# A minibinder against the universal stress protein of Haloplanus

The starting design is a 63-residue minibinder with three helices, modelled against a helical face of a universal stress protein from Haloplanus.

Target sequence: MVQRMLVTALVPAAETDEAVSAARCTFDRLVGFGTREPVFESYAMFDHETVSRDRWGDWPPATRVRTEPGASLLERQWAETLTAFLDRLEQLCDALRAHSSLDLMGDAGDVRRVCAELGATEGPTIYVYDQYGLGIRHRNRLDAVLGQDEQVWIVPAEVRY

Starting design: MSDEEEIDIEEIIEALEEVMKMFKKFGSNSDDDWKEIKDYLNKNYSSKVAEIVIAIVGYKFFN

Modelled complex:
């Protein structure tokens, strides 16, 4: 079943059109253009009519991250990132409990195996990407991207996966 | 020497649940938050359990 989520790219740019172009390159990489294995099946940016604005909100195609509505969008997407991280930890606990309830005391190999199996079946948990298409998982990496000298823009996209 | 090869899966689960509670309490996952969590794990759990939990959370979610 195809699912959809809202993701964002953080890209340095001098102005809106440049930010949109840079982010398009980022999302192209995420759907497998070039030599990368695809993360998503397809994407639609908010400069296109096909994006589901009723579902995600009516966001600008690109916004400076330090102004509204850019800061609001980043805050939303970062909250989703933390929520997905915590949900994954809970799923791991549940899987380990199921393992423990069926078997005697395990070892580190059992834990690694459960983690690998959970990872293989879990959908995307990344909601914010840098300009290179690398997912941002923790706050210090986010702050480093936001703290660079160039203006940083946040560019939303609806992705299918 | 003590035999630390076998681990208590229930202790791993308990430690992971405490990690979840601490992240929820902090509302963030900064390096300072992570350091506080690692310090807590090293203080309150065996070195083997703490090492495993730190590796799981750190590798999957901070690298």
């Amino acid at each position: 079943m195809v699912q959809r989520m809202l993701v964002t790219a953080l890209v340095p740019a001098a102005e809106t059109d440049e930010a949109v172009s840079a982010a398009r390159c980022t999302f192209d990489r995420l759907v497998g253009f070039g030599t990368r294995e695809p993360v998503f099946e397809s994407y639609a940016m908010f400069d296109h009519e096909t994006v589901s604005r009723d579902r995600w909100g009516d966001w600008p195609p690109a916004t400076r991250v330090r102004t509204e509505p850019g800061a609001s969008l980043l805050e939303r997407q970062w909250a989703e990132t933390l929520t997905a991280f915590l949900d994954r930890l809970e799923q791991l606990c549940d899987a380990l409990r199921a393992h423990s309830s069926l078997d005697l005391m395990g070892d580190a190999g059992d834990v690694r195996r459960v983690c690998a199996e959970l990872g293989a079946t879990e959908g995307p948990t990344i909601y914010v990407y840098d300009q290179y298409g690398l997912g941002i998982r923790h706050r210090n990496r986010l702050d480093a991207v936001l703290g660079q000298d160039e203006q940083v823009w946040i560019v939303p996209a609806e992705v299918r996966y | 020497m003590s035999d630390e090869e076998e681990i208590d899966i229930e202790e791993i689960i308990e430690a992971l649940e405490e990690v979840m509670k601490m992240f929820k309490k902090f509302g963030s996952n900064s390096d300072d938050d992570w350091k506080e969590i690692k310090d807590y794990l090293n203080k309150n759990y065996s070195s083997k359990v703490a090492e495993i939990v730190i590796a799981i959370v750190g590798y999957k979610f901070f690298n």

The binder's first helix lies along the target helix bearing F85, L89, C93 and R97, and its third helix reaches target F85, V111 and C115. Its opening loop rests near target M105 and G106, while binder N29 and D31 meet the target stretch from R137 to N140. All structures and effects described here are predictions, with no laboratory measurement behind them.

## The first and third helices and the opening loop

Q: What follows from M to R at position 20, in the binder's first helix?

A: Computed binding goes up, and this design becomes the running best. M20 lay against target L89 and E90. Arginine keeps that packing, adds a salt bridge to E90, and both touches target L86 and hydrogen-bonds to its backbone. Its long stem and charged tip seem suited to this mixed surface.

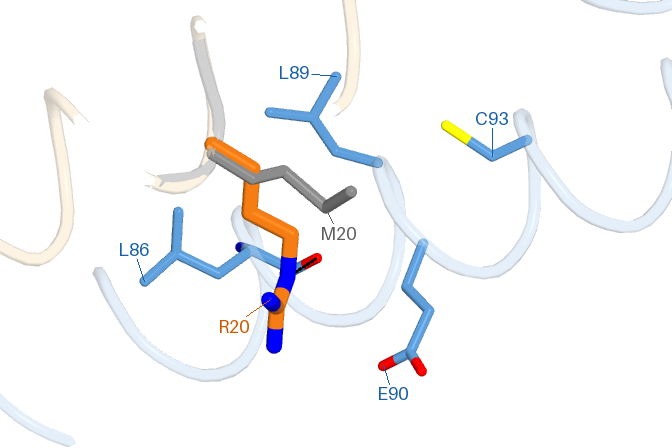
M to R at binder position 20 with target L86, L89, E90 and C93, showing the old side chain in gray, the new in orange and target residues in blue. The close-ups each come from a single predicted structure, whose polar contacts are dashed; the text goes by what most predictions agree on, which may be fewer bonds.

Q: How does F to Y at position 62, in the third helix, fare?

A: Computed binding goes down, so F62 stays. Tyrosine keeps the contact with target H138 and also reaches target F85. The contacts leave the decline unexplained, though the added hydroxyl may be poorly accommodated.

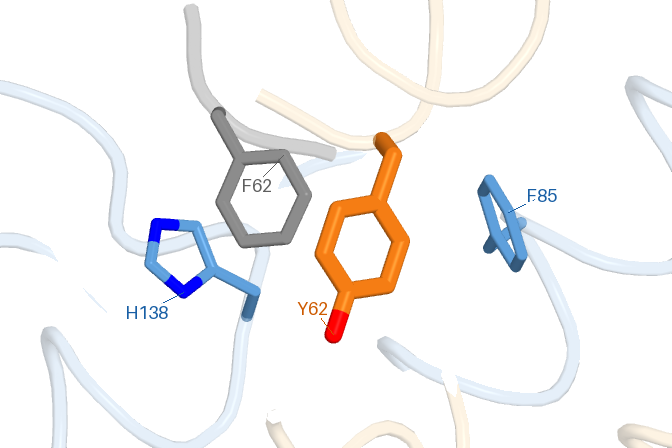
F to Y at position 62 with target F85 and H138, the old binder overlaid on the new pose.

Q: What about I to F at position 7, in the opening loop?

A: Computed binding holds about level, and I7 is retained. Like isoleucine, the ring touches target D107 and A108. It also reaches target V111, and the backbone hydrogen-bonds to target G106, without evident benefit.

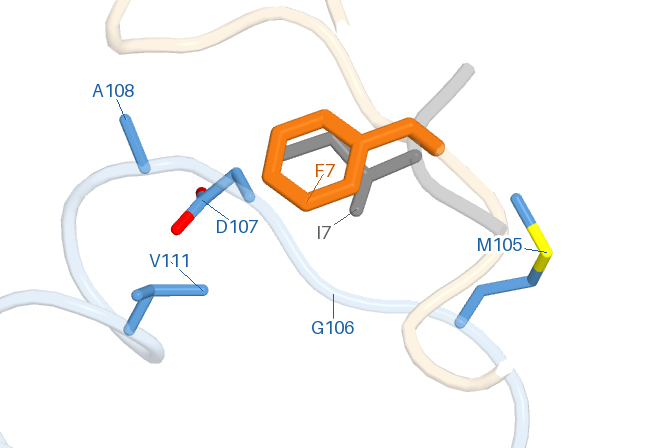
I to F at position 7 with target M105, G106, D107, A108 and V111.

Q: What comes of Y to F at position 45, in a loop, with K to M at position 60, in the third helix?

A: There is little change in computed binding, and neither replacement is kept. Position 45 has no lasting hold on the target either way. Position 60 trades a salt bridge with target E122 for packing against target F85, R88 and L89, perhaps an even exchange.

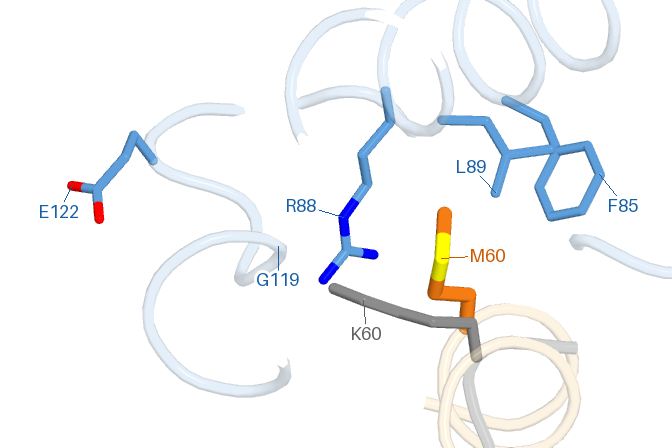
K to M at position 60 with target F85, R88, L89, G119 and E122.

## The loop after the first helix

Q: What does N to L at position 29 do?

A: Computed binding goes up, giving a new running best. N29 touched target H138 and hydrogen-bonded to the backbone of target R137 and R139. Leucine holds R139 through its own backbone and settles against target W78, T81, L82 and F85. Covering this largely hydrophobic patch probably accounts for the gain.

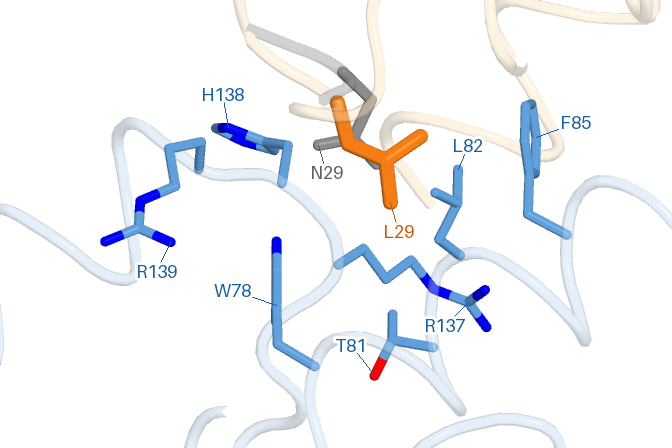
N to L at position 29 with target W78, T81, L82, F85, R137, H138 and R139.

## The opening loop and the first helix

Q: How does a design fare with I to V at position 7 and E to H at position 17?

A: Computed binding goes down, and both are set aside. The shorter valine loses touch with target D107 and A108. In the first helix, H17 still meets target C93 but offers target R97 a hydrogen bond where glutamate made a salt bridge. Either change could be responsible.

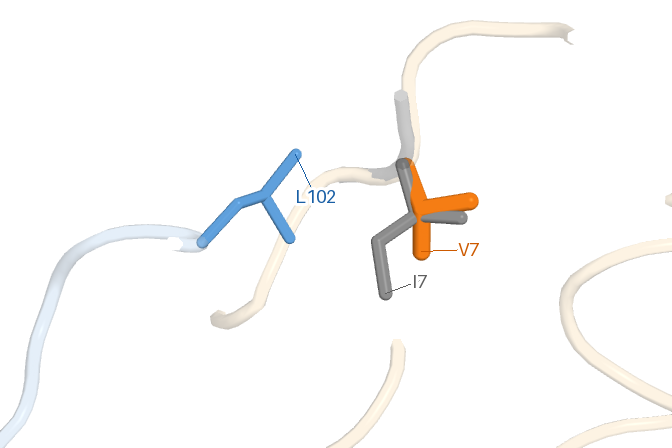
I to V at position 7 with target L102, the old binder overlaid on the new pose.

Q: What happens with K to I at position 24, in the first helix?

A: Down goes computed binding, so K24 remains. Both side chains lie against target L86, but binder R20 now loses its packing there. The branched isoleucine may disturb that neighbor.

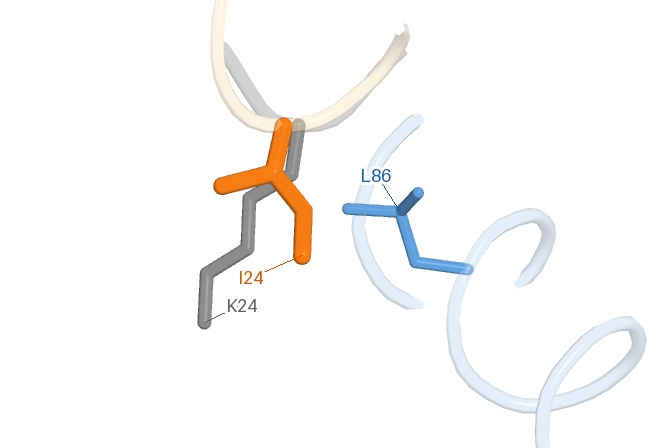
K to I at position 24 with target L86.

Q: And E to W at position 5, in the opening loop?

A: Computed binding goes down, leaving the running best unchanged. E5 only grazed target D107, whereas tryptophan rests on target M105. Elsewhere, binder K60 loses its salt bridge to target E122, although the link to this replacement is unclear.

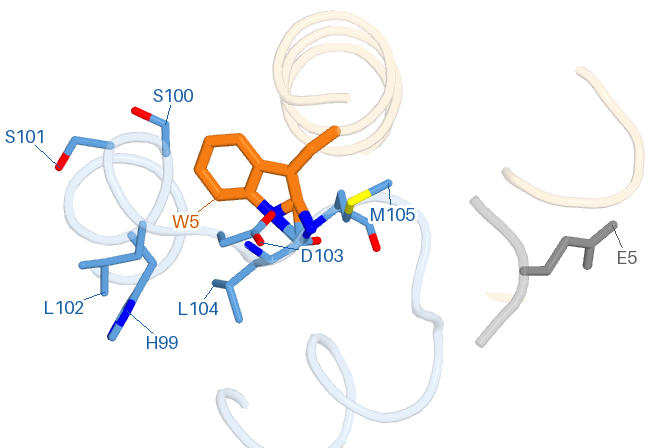
E to W at position 5 with target H99 through M105, the old binder overlaid on the new pose.

Q: What results from E to K at position 17 with F to V at position 23, both in the first helix?

A: Computed binding goes down sharply, and the pair is dropped. K17 puts a positive charge beside target R97, which now pairs with binder E10. V23 touches target F85 and L86 but lacks the ring that met F85. Repulsion and reduced bulk are both plausible causes.

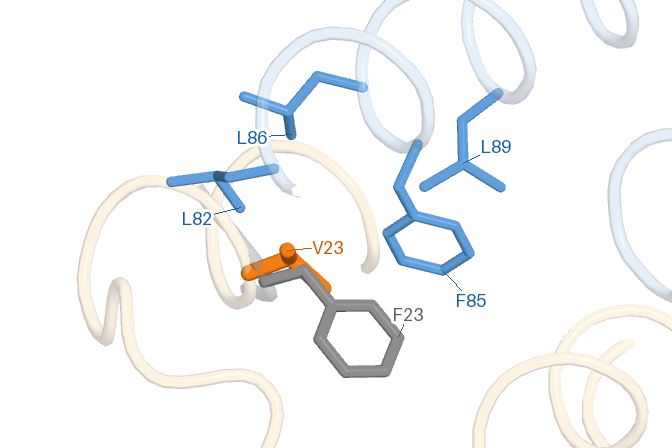
F to V at position 23 with target L82, F85, L86 and L89.

Q: What does F to Y at position 23 do alone?

A: Computed binding goes down a long way, so F23 stays. Tyrosine still meets target F85, while binder I7 slips from target D107 and binder I56 from target C115. A hydroxyl in these hydrophobic surroundings may unsettle the fit.

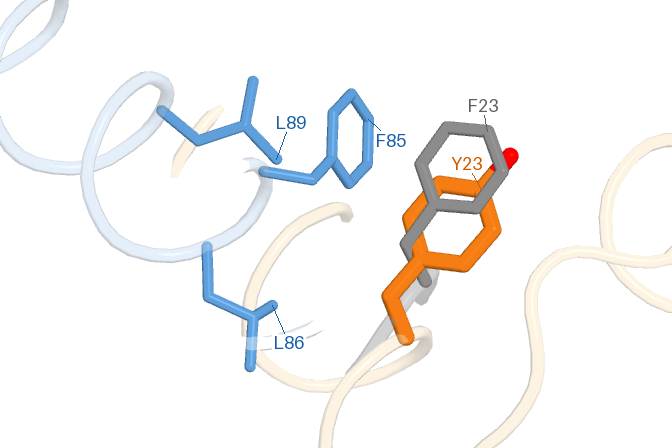
F to Y at position 23 with target F85, L86 and L89.

## The hydrophobic patch and the third helix

Q: What follows from L to V at position 29 with F to V at position 61, in the third helix?

A: Computed binding goes down steeply, and neither is carried forward. V29 keeps the backbone bond to target R139 but no longer reaches target W78, T81, L82 or F85. V61 retains F85 and loses target H138. Both smaller side chains probably leave gaps, though their effects cannot be separated.

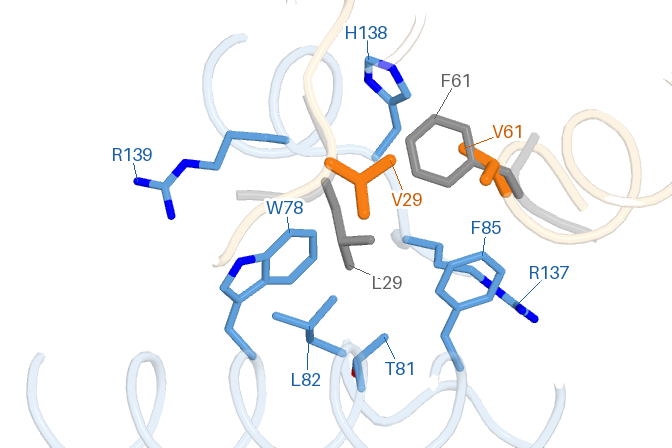
L to V at position 29 and F to V at position 61 with target W78, T81, L82, F85 and R137 through R139.

Q: How does I to K at position 56 fare alongside K to M at position 60, both in the third helix?

A: Computed binding goes up, and both enter the running best. K56 keeps isoleucine's contact with target C115, adds target L92, and hydrogen-bonds to the backbone of C115 and L118. M60 gives up the salt bridge to target E122, but packs against target R88 and L89 and removes a positive charge near R88. Binder E51 also pairs with target R112. The earlier design with M60 was level, which hints at a role for K56, but lysine is never tested alone.

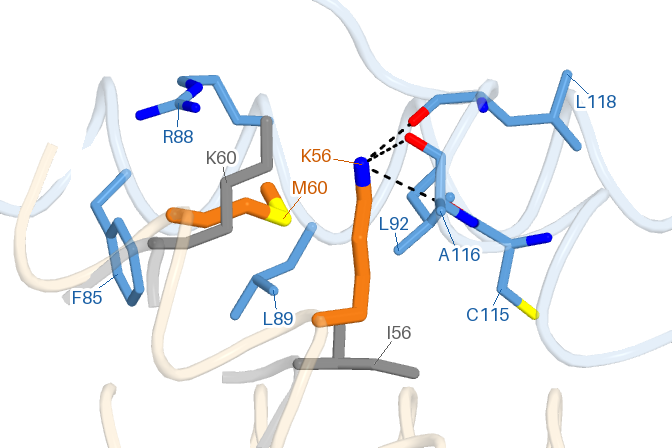
I to K at position 56 and K to M at position 60 with target F85, R88, L89, L92, C115, A116 and L118.

## The middle of the first helix

Q: What is the effect of L to Q at position 16?

A: Computed binding goes down heavily, and L16 is kept. Leucine sat against target L92 and C93. With glutamine, the binder cannot be placed reliably, so its contacts are unknown. A polar amide is probably costly at this hydrophobic site.

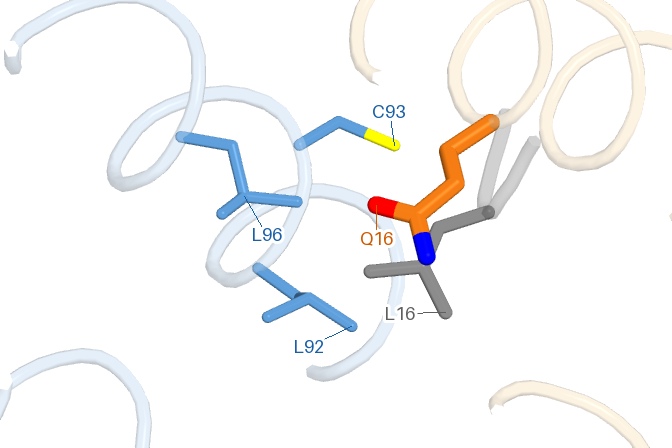
L to Q at position 16 with target L92, C93 and L96.

## Around the start of the second helix

Q: What does D to K at position 31, in the second helix, change?

A: Computed binding stays much the same, and D31 remains. Both residues touch target N140 and hydrogen-bond to it through their own backbone, which may explain why reversing the charge matters little.

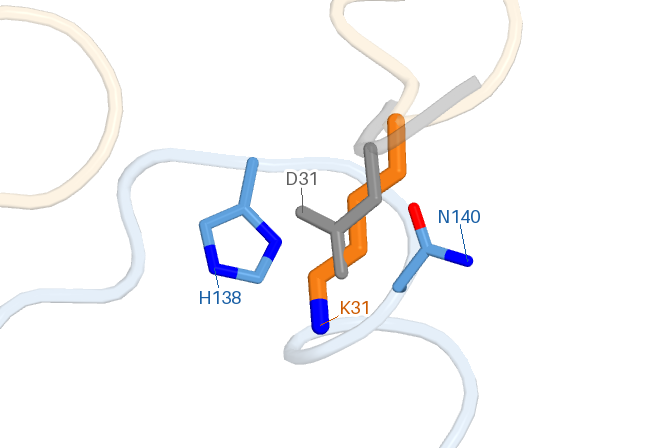
D to K at position 31 with target H138 and N140.

Q: What about S to P at position 30, in the preceding loop?

A: Computed binding goes down greatly, so serine stays. S30 only brushed target R139 and N140, and proline just skims target H138. However, binder L29 loses target W78 and T81, and binder D31 loses its backbone bond to N140. Proline's rigid ring likely bends the loop, displacing both neighbors.

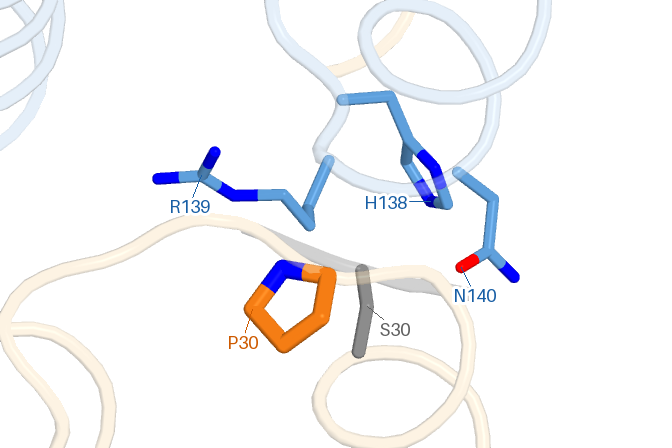
S to P at position 30 with target H138, R139 and N140.

Q: What comes of L to E at position 29 with N to D at position 63, the binder's last residue?

A: Computed binding goes down by a wide margin, and both are discarded. No dependable pose emerges. L29 had covered the patch around target W78, and N63 had a backbone hydrogen bond to target R137. A charge at that hydrophobic patch is a likely problem, but D63 may contribute.

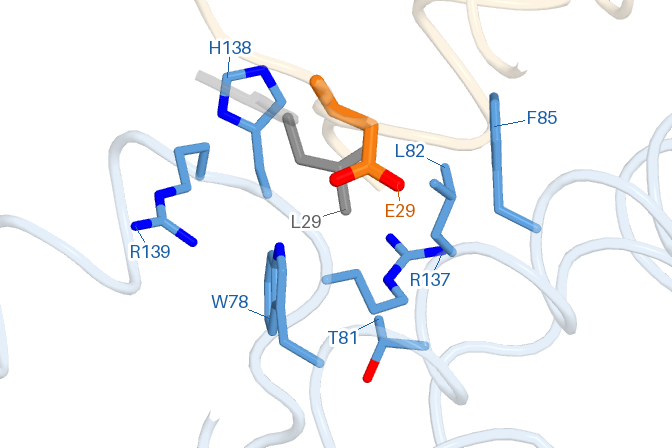
L to E at position 29 with target W78, T81, L82, F85 and R137 through R139.

Q: How does D to E at position 31 fare?

A: Computed binding is about unchanged, as is the running best. The longer acid keeps the same packing and backbone bond with target N140.

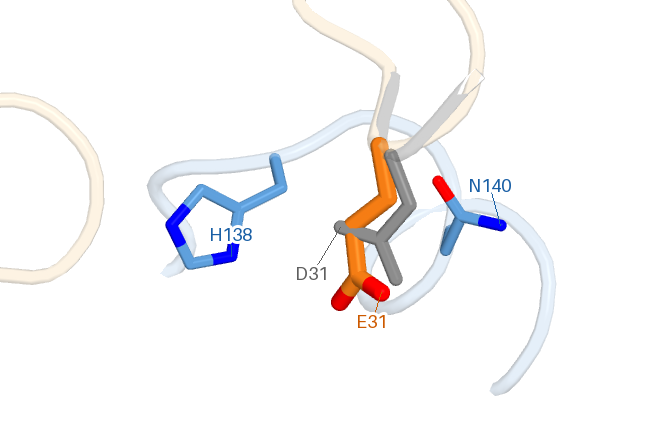
D to E at position 31 with target H138 and N140.

Q: What happens with D to V at position 31 and Y to N at position 59, in the third helix?

A: Computed binding goes up, and this design takes over as the running best. V31 preserves the hold on target N140 and adds packing against target H138. Position 59 makes no persistent target contact before or after. Valine offers the more visible explanation, but an indirect effect of N59 remains possible.

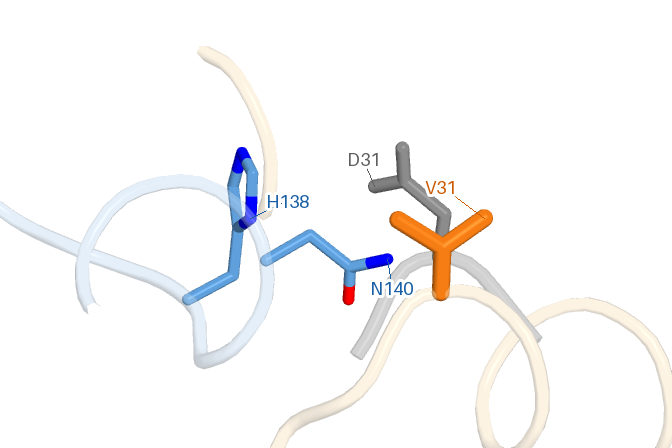
D to V at position 31 with target H138 and N140.

## The opening loop

Q: What follows from E to D at position 4 with D to T at position 8?

A: Computed binding hardly moves, and neither is adopted. Position 4 has no stable target contact in either form, and T8 rests on target M105 as aspartate did.

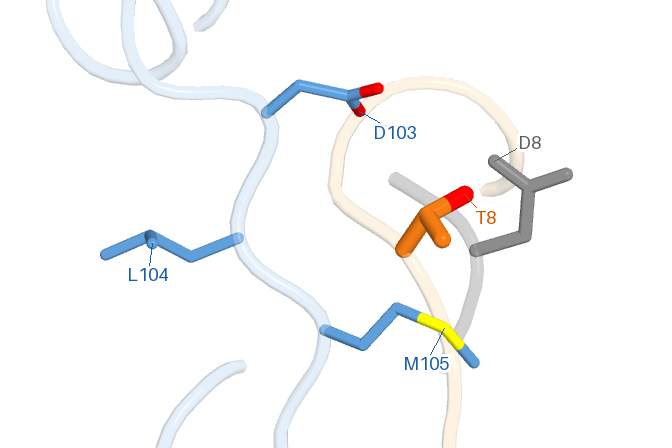
D to T at position 8 with target D103, L104 and M105.

## What this target wants from a binder

The best design overall carries R20, L29, V31, K56, N59 and M60. Its computed binding is far above that of the start, and its interface is predicted with confidence.

Final design: MSDEEEIDIEEIIEALEEVRKMFKKFGSLSVDDWKEIKDYLNKNYSSKVAEIVIAKVGNMFFN

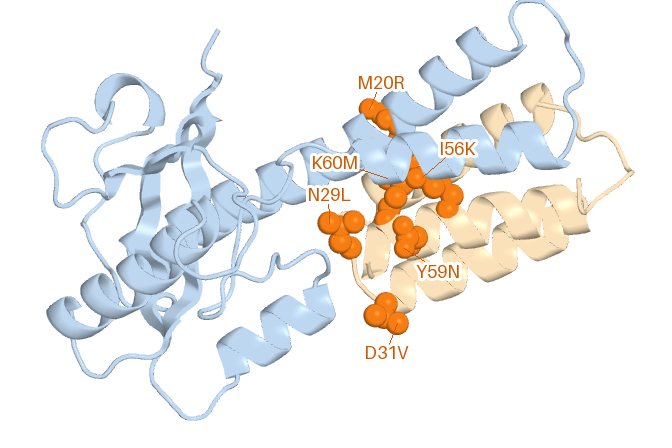
The final complex, with the target pale blue, the binder pale orange and side chains that differ from the start as orange spheres.

The predictions favor hydrophobic side chains at the heart of the interface: binder L16 against target L92 and C93, binder F23 against target F85, and binder L29 on the patch around target W78. Binder F61 and F62 supply rings beside target H138.

Around these, they favor long side chains whose tips find partners. Binder R20 pairs with target E90, binder E17 with target R97, and binder K56 reaches the backbone of target C115, improving computed binding in company with M60. Position 31 tolerates either charge, while valine there helps as part of a pair with N59.

The predictions disfavor glutamine at binder position 16, tyrosine at 23 or 62, isoleucine at 24 and proline at 30. Paired replacements also caution against a positive charge at 17, smaller side chains at 23, 29 or 61, and an acid at 29. Extra bulk in the opening loop brings no predicted gain.